# Substitutions in a minibinder against a DED domain-containing protein

The target is a DED domain-containing protein from Adineta ricciae, possibly a single domain of it, with the sequence: MDPHDLRAAILKIQDHLSDNDRKRLHFFLGRDVPRRIRHDPTLVGTINLIESFLDQDKINEQDVSLLTNAFEKVQCIDAMRILREHMKQVQKNGHT

The starting design is an 86-residue minibinder: MSKRMKRARKRVIPILVRAYLAMKKIKSKNISKKLKKKLYKKAKKKAEKEIEKVLKENGAEKEPDGKRLLREGKQILGILLRIFLN

Predicted complex (target, then binder):
Amino acid sequence: MDPHDLRAAILKIQDHLSDNDRKRLHFFLGRDVPRRIRHDPTLVGTINLIESFLDQDKINEQDVSLLTNAFEKVQCIDAMRILREHMKQVQKNGHT
Amino acid sequence: MSKRMKRARKRVIPILVRAYLAMKKIKSKNISKKLKKKLYKKAKKKAEKEIEKVLKENGAEKEPDGKRLLREGKQILGILLRIFLN
């Protein structure tokens, strides 16, 4: 419904991740996910990884810093910027 | 990797976003859970057909990478569907 939805932003970010970006991201974050997800740096695998963090409440509509920090450290700057821009709009439009 | 496949992926991502947002809109409707389930599945099938069309238009439908992208798109739509069926 809301164009500021976190999952919509996560899907949009997928266009900005190269195969090598996914490998680095999964390596950096994969300690907290099942080995199968960690070793699957594909479009589907990255979405599963991020959904796992949502399920564990390690990220949510109020705090995506775990993910933006990871993007920054593995040099996925476009993905980081998209996610930070999303959070700015959420904060401006909603008071939660 | 190829430029053809990069173009196809760029067209597939918006299809997935629209499918997710359509399912979210269905969830907010004042209709039965049974009807919602049917509509979620229709949204998923519509998106799958749109992905197939993108692959045909990009000449990628029979390429190994194109078949992989279709398979991945179907898997992501399945993930989205499970979010709303739970």
């Amino acid at each position: 419904m809301d164009p500021h939805d976190l999952r919509a932003a996560i899907l949009k970010i997928q266009d900005h991740l190269s195969d090598n970006d996914r490998k680095r991201l999964h390596f950096f974050l994969g300690r907290d996910v099942p080995r199968r997800i960690r070793h699957d740096p594909t479009l589907v695998g990255t979405i599963n990884l991020i959904e796992s963090f949502l399920d564990q409440d390690k990220i949510n509509e109020q705090d995506v810093s775990l993910l933006t920090n990871a993007f920054e450290k593995v040099q996925c700057i476009d993905a980081m910027r998209i996610l930070r821009e999303h959070m700015k709009q959420v904060q401006k439009n909603g008071h939660t | 990797m190829s430029k053809r496949m990069k173009r196809a992926r760029k067209r597939v991502i918006p299809i997935l976003v629209r499918a997710y947002l359509a399912m979210k809109k269905i969830k907010s409707k004042n209709i039965s859970k049974k009807l919602k389930k049917k509509l979620y599945k229709k949204a998923k099938k519509k998106a799958e057909k749109e992905i197939e069309k993108v692959l045909k238009e990009n000449g990628a439908e029979k390429e190994p990478d194109g078949k992989r992208l279709l398979r991945e798109g179907k898997q992501i739509l399945g993930i989205l569907l499970r979010i709303f069926l739970n």

The site is largely helical and comprises two stretches of the target. Binder helix 1 lies along the first, where Leu11 sits among the charged Asp5, Arg7, Lys12, Asp15 and Asp19. Binder helix 3 covers the second, a hydrophobic patch of Leu43, Val44 and Ile47.

All structures and binding effects described here are computed, and none is measured. Each mutant carries one substitution in the template, meaning the best design so far, and is compared with it.

## Helix 2 and the early turns of helix 1

A47G, applied to the starting design, yields a binder predicted to be about equivalent. Neither alanine nor glycine at this helix 2 position makes lasting contact with the target, and the template stays as it is.

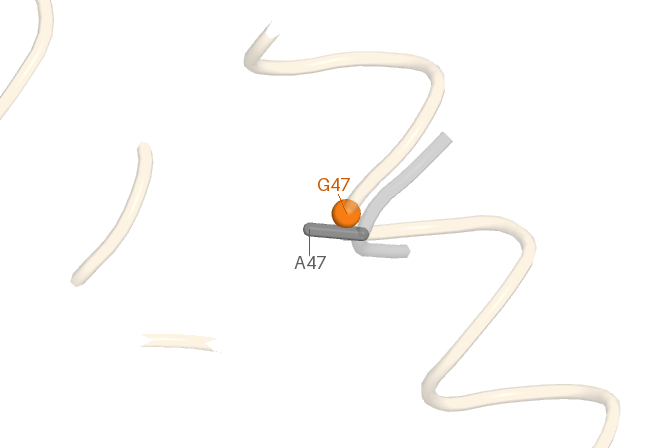
A47G, with no target residue near enough to draw; close-ups show the old side chain in gray, the new one in orange and target residues in blue. The close-ups each come from a single predicted structure, whose polar contacts are dashed; the text counts only contacts that most of the models share.

As a variant of the template, R9Q is predicted to be a stronger binder. Arg9 on helix 1 forms a salt bridge with target Asp19 but lies near the positive target Arg22, whereas Gln9 hydrogen-bonds to target Asp15. A neutral amide probably removes the repulsion while preserving a polar contact. R9Q is carried forward.

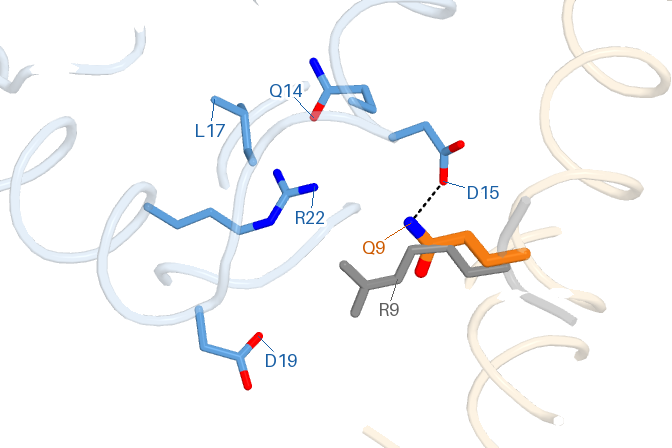
R9Q with target Gln14, Asp15, Leu17, Asp19 and Arg22.

## The contact faces of helices 1 and 3

Relative to the new template, V17L weakens the predicted association. Val17 on helix 1 rests against target Leu11 and Lys12. Leucine keeps both and reaches target Ala8, while binder Ile13 gains target Gln14. The added contacts do not explain the loss, although the longer side chain may fit less comfortably.

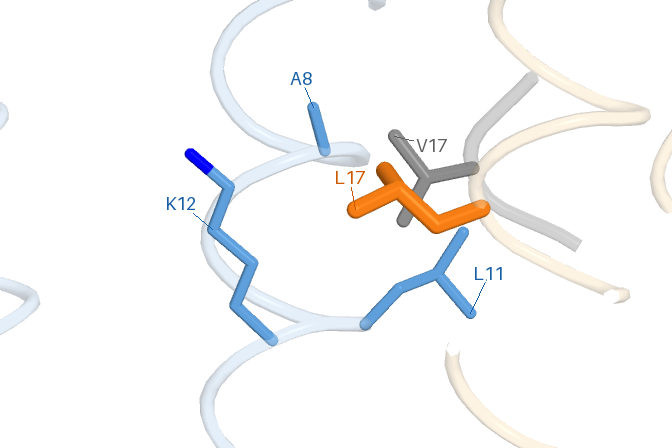
V17L with target Ala8, Leu11 and Lys12.

Given I79R, binding is expected to diminish. Ile79 on helix 3 only grazes target Val44, Ile47, Asn48 and Glu51. Arginine adds a hydrogen bond to Asn48 and a salt bridge to Glu51, while binder Ile13 meets target Leu43 and binder Glu72 hydrogen-bonds to target Thr42. These gains may not repay the cost of desolvating and ordering an arginine.

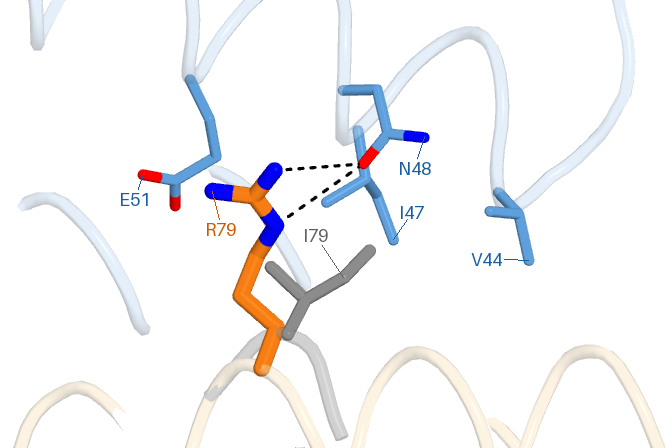
I79R with target Val44, Ile47, Asn48 and Glu51.

The prediction for Y20W is a large loss in affinity. Tyr20 on helix 1 hydrogen-bonds to target Asp5 and lies against Asp5, Arg7 and Ala8. The mutant cannot be placed reliably on the target, so its contacts are unknown. The indole is bulkier and lacks the hydroxyl, and either difference could matter.

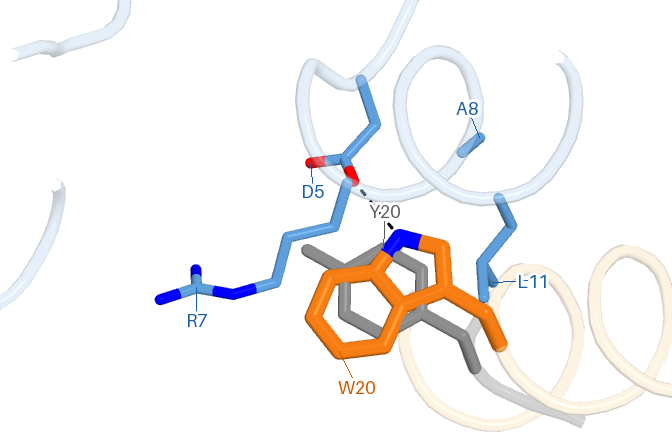
Y20W with target Asp5, Arg7, Ala8 and Leu11.

I13L is expected to weaken binding greatly. Ile13 on helix 1 contacts target Asp15, and leucine touches both Asp15 and Gln14, but the binder shifts and its Tyr20 loses target Ala8. The two residues are isomers, suggesting that isoleucine's β-branched shape helps seat the helix.

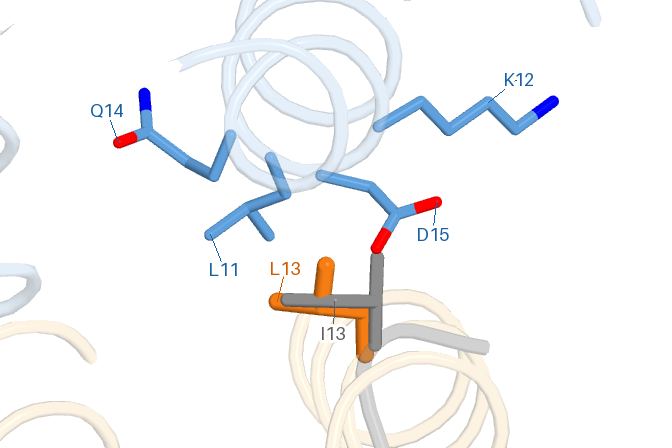
I13L with target Leu11, Lys12, Gln14 and Asp15.

## Helix 1 and the target's aspartates

Applied to the template, Q9N yields a looser binder in the prediction. The hydrogen bond from Gln9 to target Asp15 gives way to a marginal contact. Asparagine offers the same amide on a chain one methylene shorter and probably falls short.

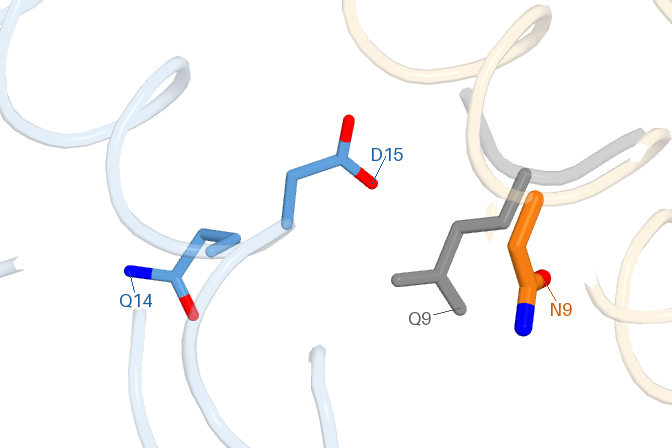
Q9N with target Gln14 and Asp15.

The Q9H mutant is computed to be a weaker binder than the template. Histidine hydrogen-bonds to target Asp15 just as glutamine does, so the contacts leave the difference unexplained.

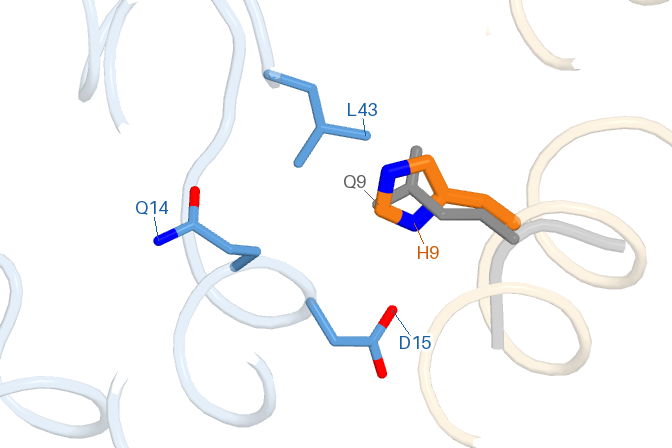
Q9H with target Gln14, Asp15 and Leu43.

Relative to the template, Y20M greatly weakens the modelled association. Methionine lies against target His4, Arg7 and Leu11 but makes no hydrogen bond to Asp5. Binder Lys24 moves its packing from target Asp5 to Asp2, and binder Phe84 meets target His4. The rearranged packing apparently cannot replace the tyrosine's hold on Asp5.

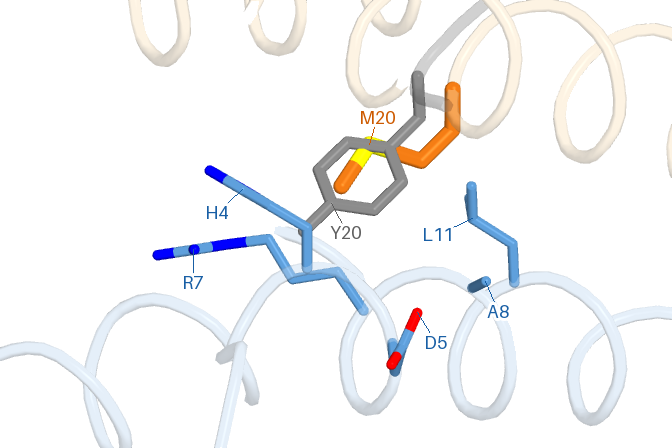
Y20M with target His4, Asp5, Arg7, Ala8 and Leu11.

With K24L, diminished binding is expected. Lys24 on helix 1 forms salt bridges with target Asp2 and Asp5, whereas leucine merely rests against Asp5. Binder Ile13, Lys25 and Ile79 gain contacts with target Leu43, Met1 and Glu51, respectively, but these seem not to offset the lost charge pairing.

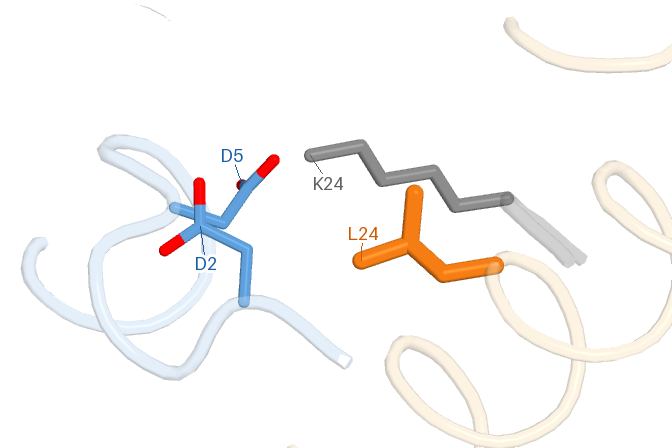
K24L with target Asp2 and Asp5.

For Y20F, the calculation points to a large drop in affinity. Phenylalanine retains the packing against target Asp5, Arg7 and Ala8 and loses the hydrogen bond to Asp5. Because only the hydroxyl is removed, this mutant strongly suggests that the bond is central to what Tyr20 contributes.

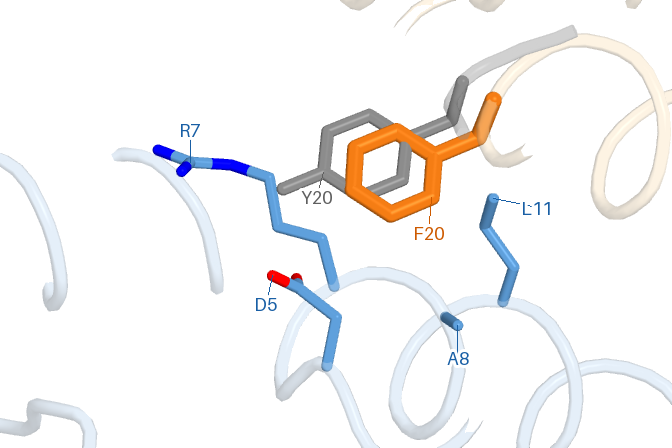
Y20F with target Asp5, Arg7, Ala8 and Leu11.

Q9L is predicted to weaken binding sharply. Leucine cannot reproduce the hydrogen bond from Gln9 to target Asp15, and no dependable binding mode emerges. A nonpolar side chain is probably a poor neighbour for that carboxylate.

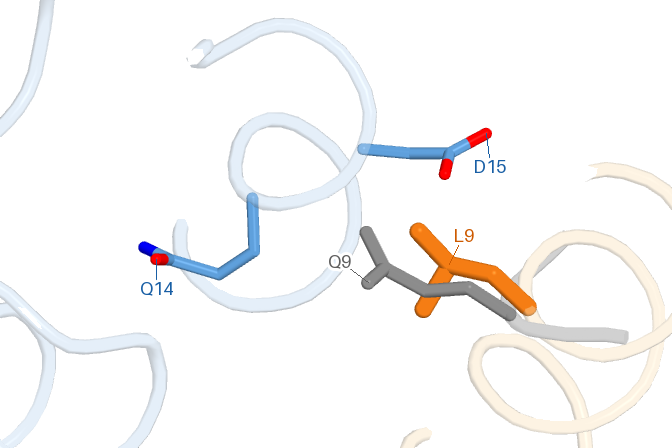
Q9L laid onto the template's pose, with target Gln14 and Asp15.

## Around target Val44 and the target's N-terminus

E72K, applied to the template, yields a far looser predicted binder. Glu72 on helix 3 lies against target Val44, while the lysine mutant has no well-defined position on the target. The charge reversal may be responsible, but a contact with valine does not show why.

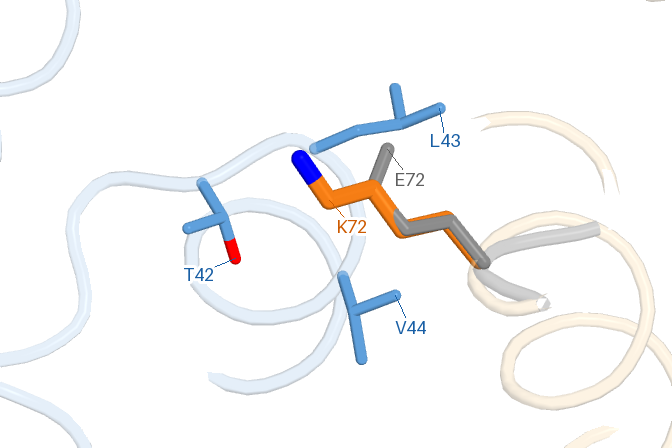
E72K laid onto the template's pose, with target Thr42, Leu43 and Val44.

As a variant of the template, E72L is modelled as a much weaker binder. Leucine might seem a natural partner for target Val44, yet the complex becomes uncertain. Glutamate presumably supplies more than packing, perhaps through the hydrogen bond to target Thr42 seen in the I79R mutant.

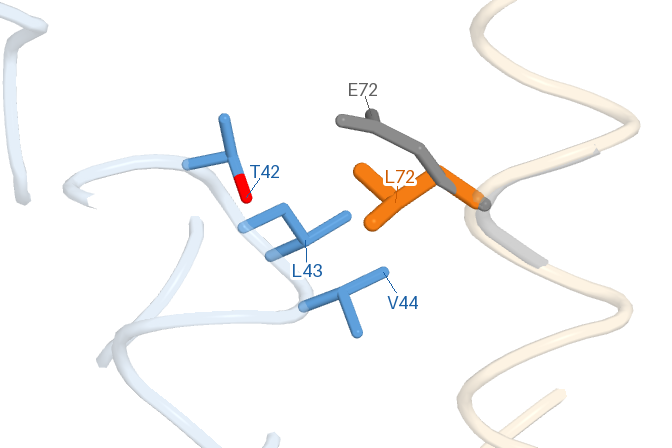
E72L laid onto the template's pose, with target Thr42, Leu43 and Val44.

Compared with the template, L21K weakens the computed association. Leu21 on helix 1 touches target Met1. Lysine gives up that contact and comes near target Lys12, so lost packing and charge repulsion are both plausible causes.

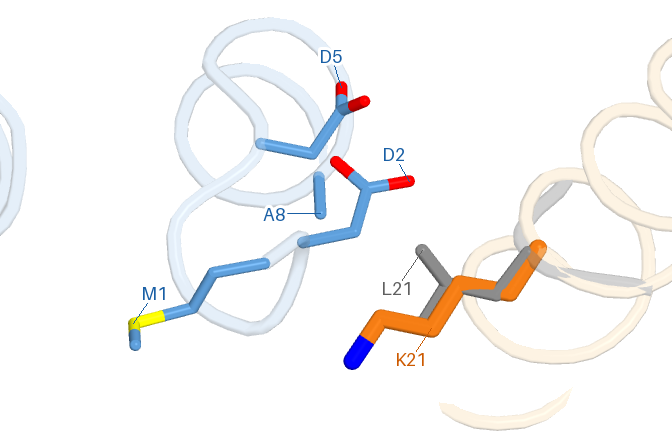
L21K with target Met1, Asp2, Asp5 and Ala8.

Given Y20V, binding is expected to be greatly diminished. The mutant cannot be positioned with any certainty. Valine has neither the hydroxyl that bonds to target Asp5 nor the ring that spans Asp5, Arg7 and Ala8, which probably accounts for the loss.

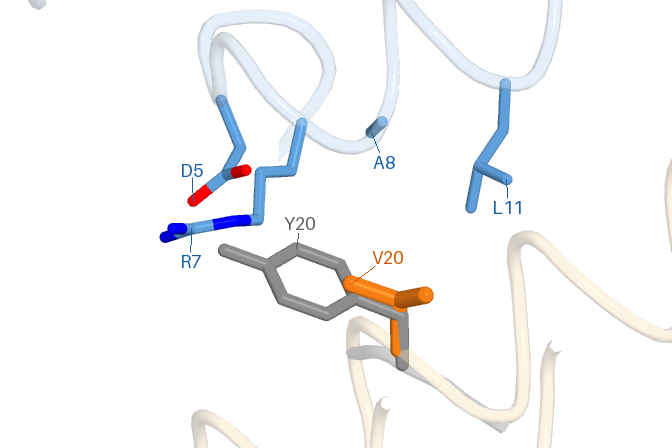
Y20V laid onto the template's pose, with target Asp5, Arg7, Ala8 and Leu11.

The predicted effect of E72V is a large loss in affinity. The template's contact with target Val44 gives way to an unresolved complex. Basic, larger nonpolar and smaller nonpolar replacements thus behave alike, which suggests a need for the glutamate's carboxylate.

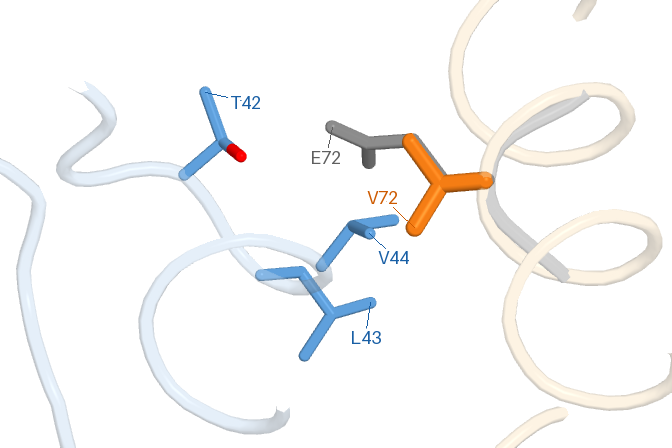
E72V laid onto the template's pose, with target Thr42, Leu43 and Val44.

## The later turns of helices 3 and 1

L80Y is predicted to strengthen binding greatly. Leu80 on helix 3 has no persistent target contact, whereas tyrosine reaches target Arg7 and Leu11. Binder Ile13 and Leu16 also close onto Leu11, and binder Glu72 hydrogen-bonds to target Thr42. In exchange, binder Tyr20 loses target Ala8 and binder Ile83 loses target Arg7. The ring probably fills unused space and lets both helices enclose Leu11, though no mutant tests whether its hydroxyl matters. L80Y is carried forward.

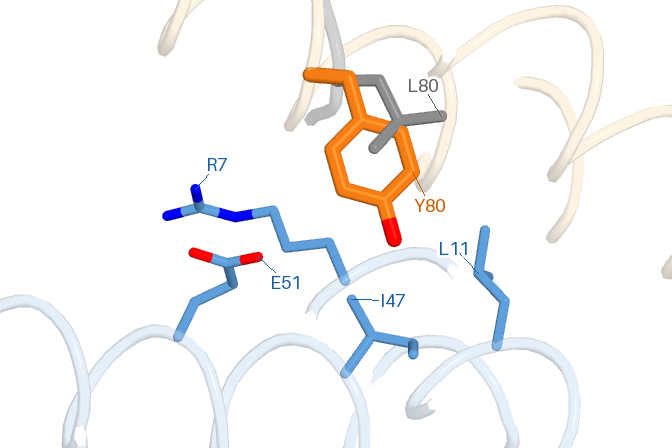
L80Y with target Arg7, Leu11, Ile47 and Glu51.

S28K, applied to this template, yields a binder with about the same predicted affinity. Neither serine nor lysine at this helix 1 position engages the target consistently, and the substitution is not retained.

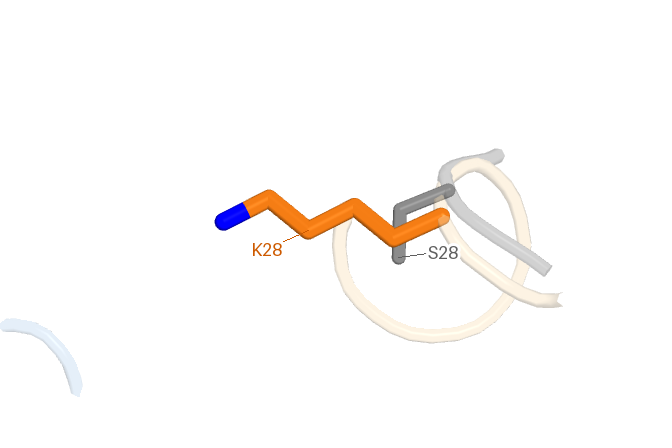
S28K, with no target residue near enough to draw.

## The complete interface

The best design is R9Q/L80Y, which has a confidently modelled interface and is predicted to bind far better than the start: MSKRMKRAQKRVIPILVRAYLAMKKIKSKNISKKLKKKLYKKAKKKAEKEIEKVLKENGAEKEPDGKRLLREGKQILGIYLRIFLN

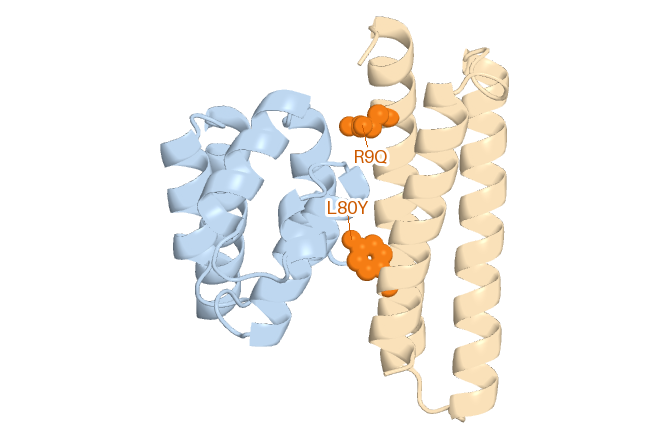
The final complex, with the target in pale blue, the binder in pale orange and the R9Q/L80Y side chains as orange spheres.

The predictions favor a binder that surrounds target Leu11, here with Ile13, Leu16, Val17 and the ring of Tyr80, which also meets target Arg7. At binder positions 13 and 17, the β-branched residues are preferred to leucine. Binder Leu21 covers target Met1, and binder Ile76, which is not varied, covers target Leu43, Val44 and Ile47.

Around this core, they favor specific polar side chains on the binder: Tyr20 with its hydroxyl on target Asp5, Lys24 pairing with target Asp2 and Asp5, Glu72 beside target Thr42 and Val44, and a neutral Gln9 long enough to bond to target Asp15 and the Gln14 backbone.

They disfavor every tested replacement of binder Tyr20 or Glu72, leucine in place of the polar residues facing the target's aspartates, and positive charge near target Lys12 or Arg22. Extra contacts alone do not ensure better predicted binding, as V17L and I79R show.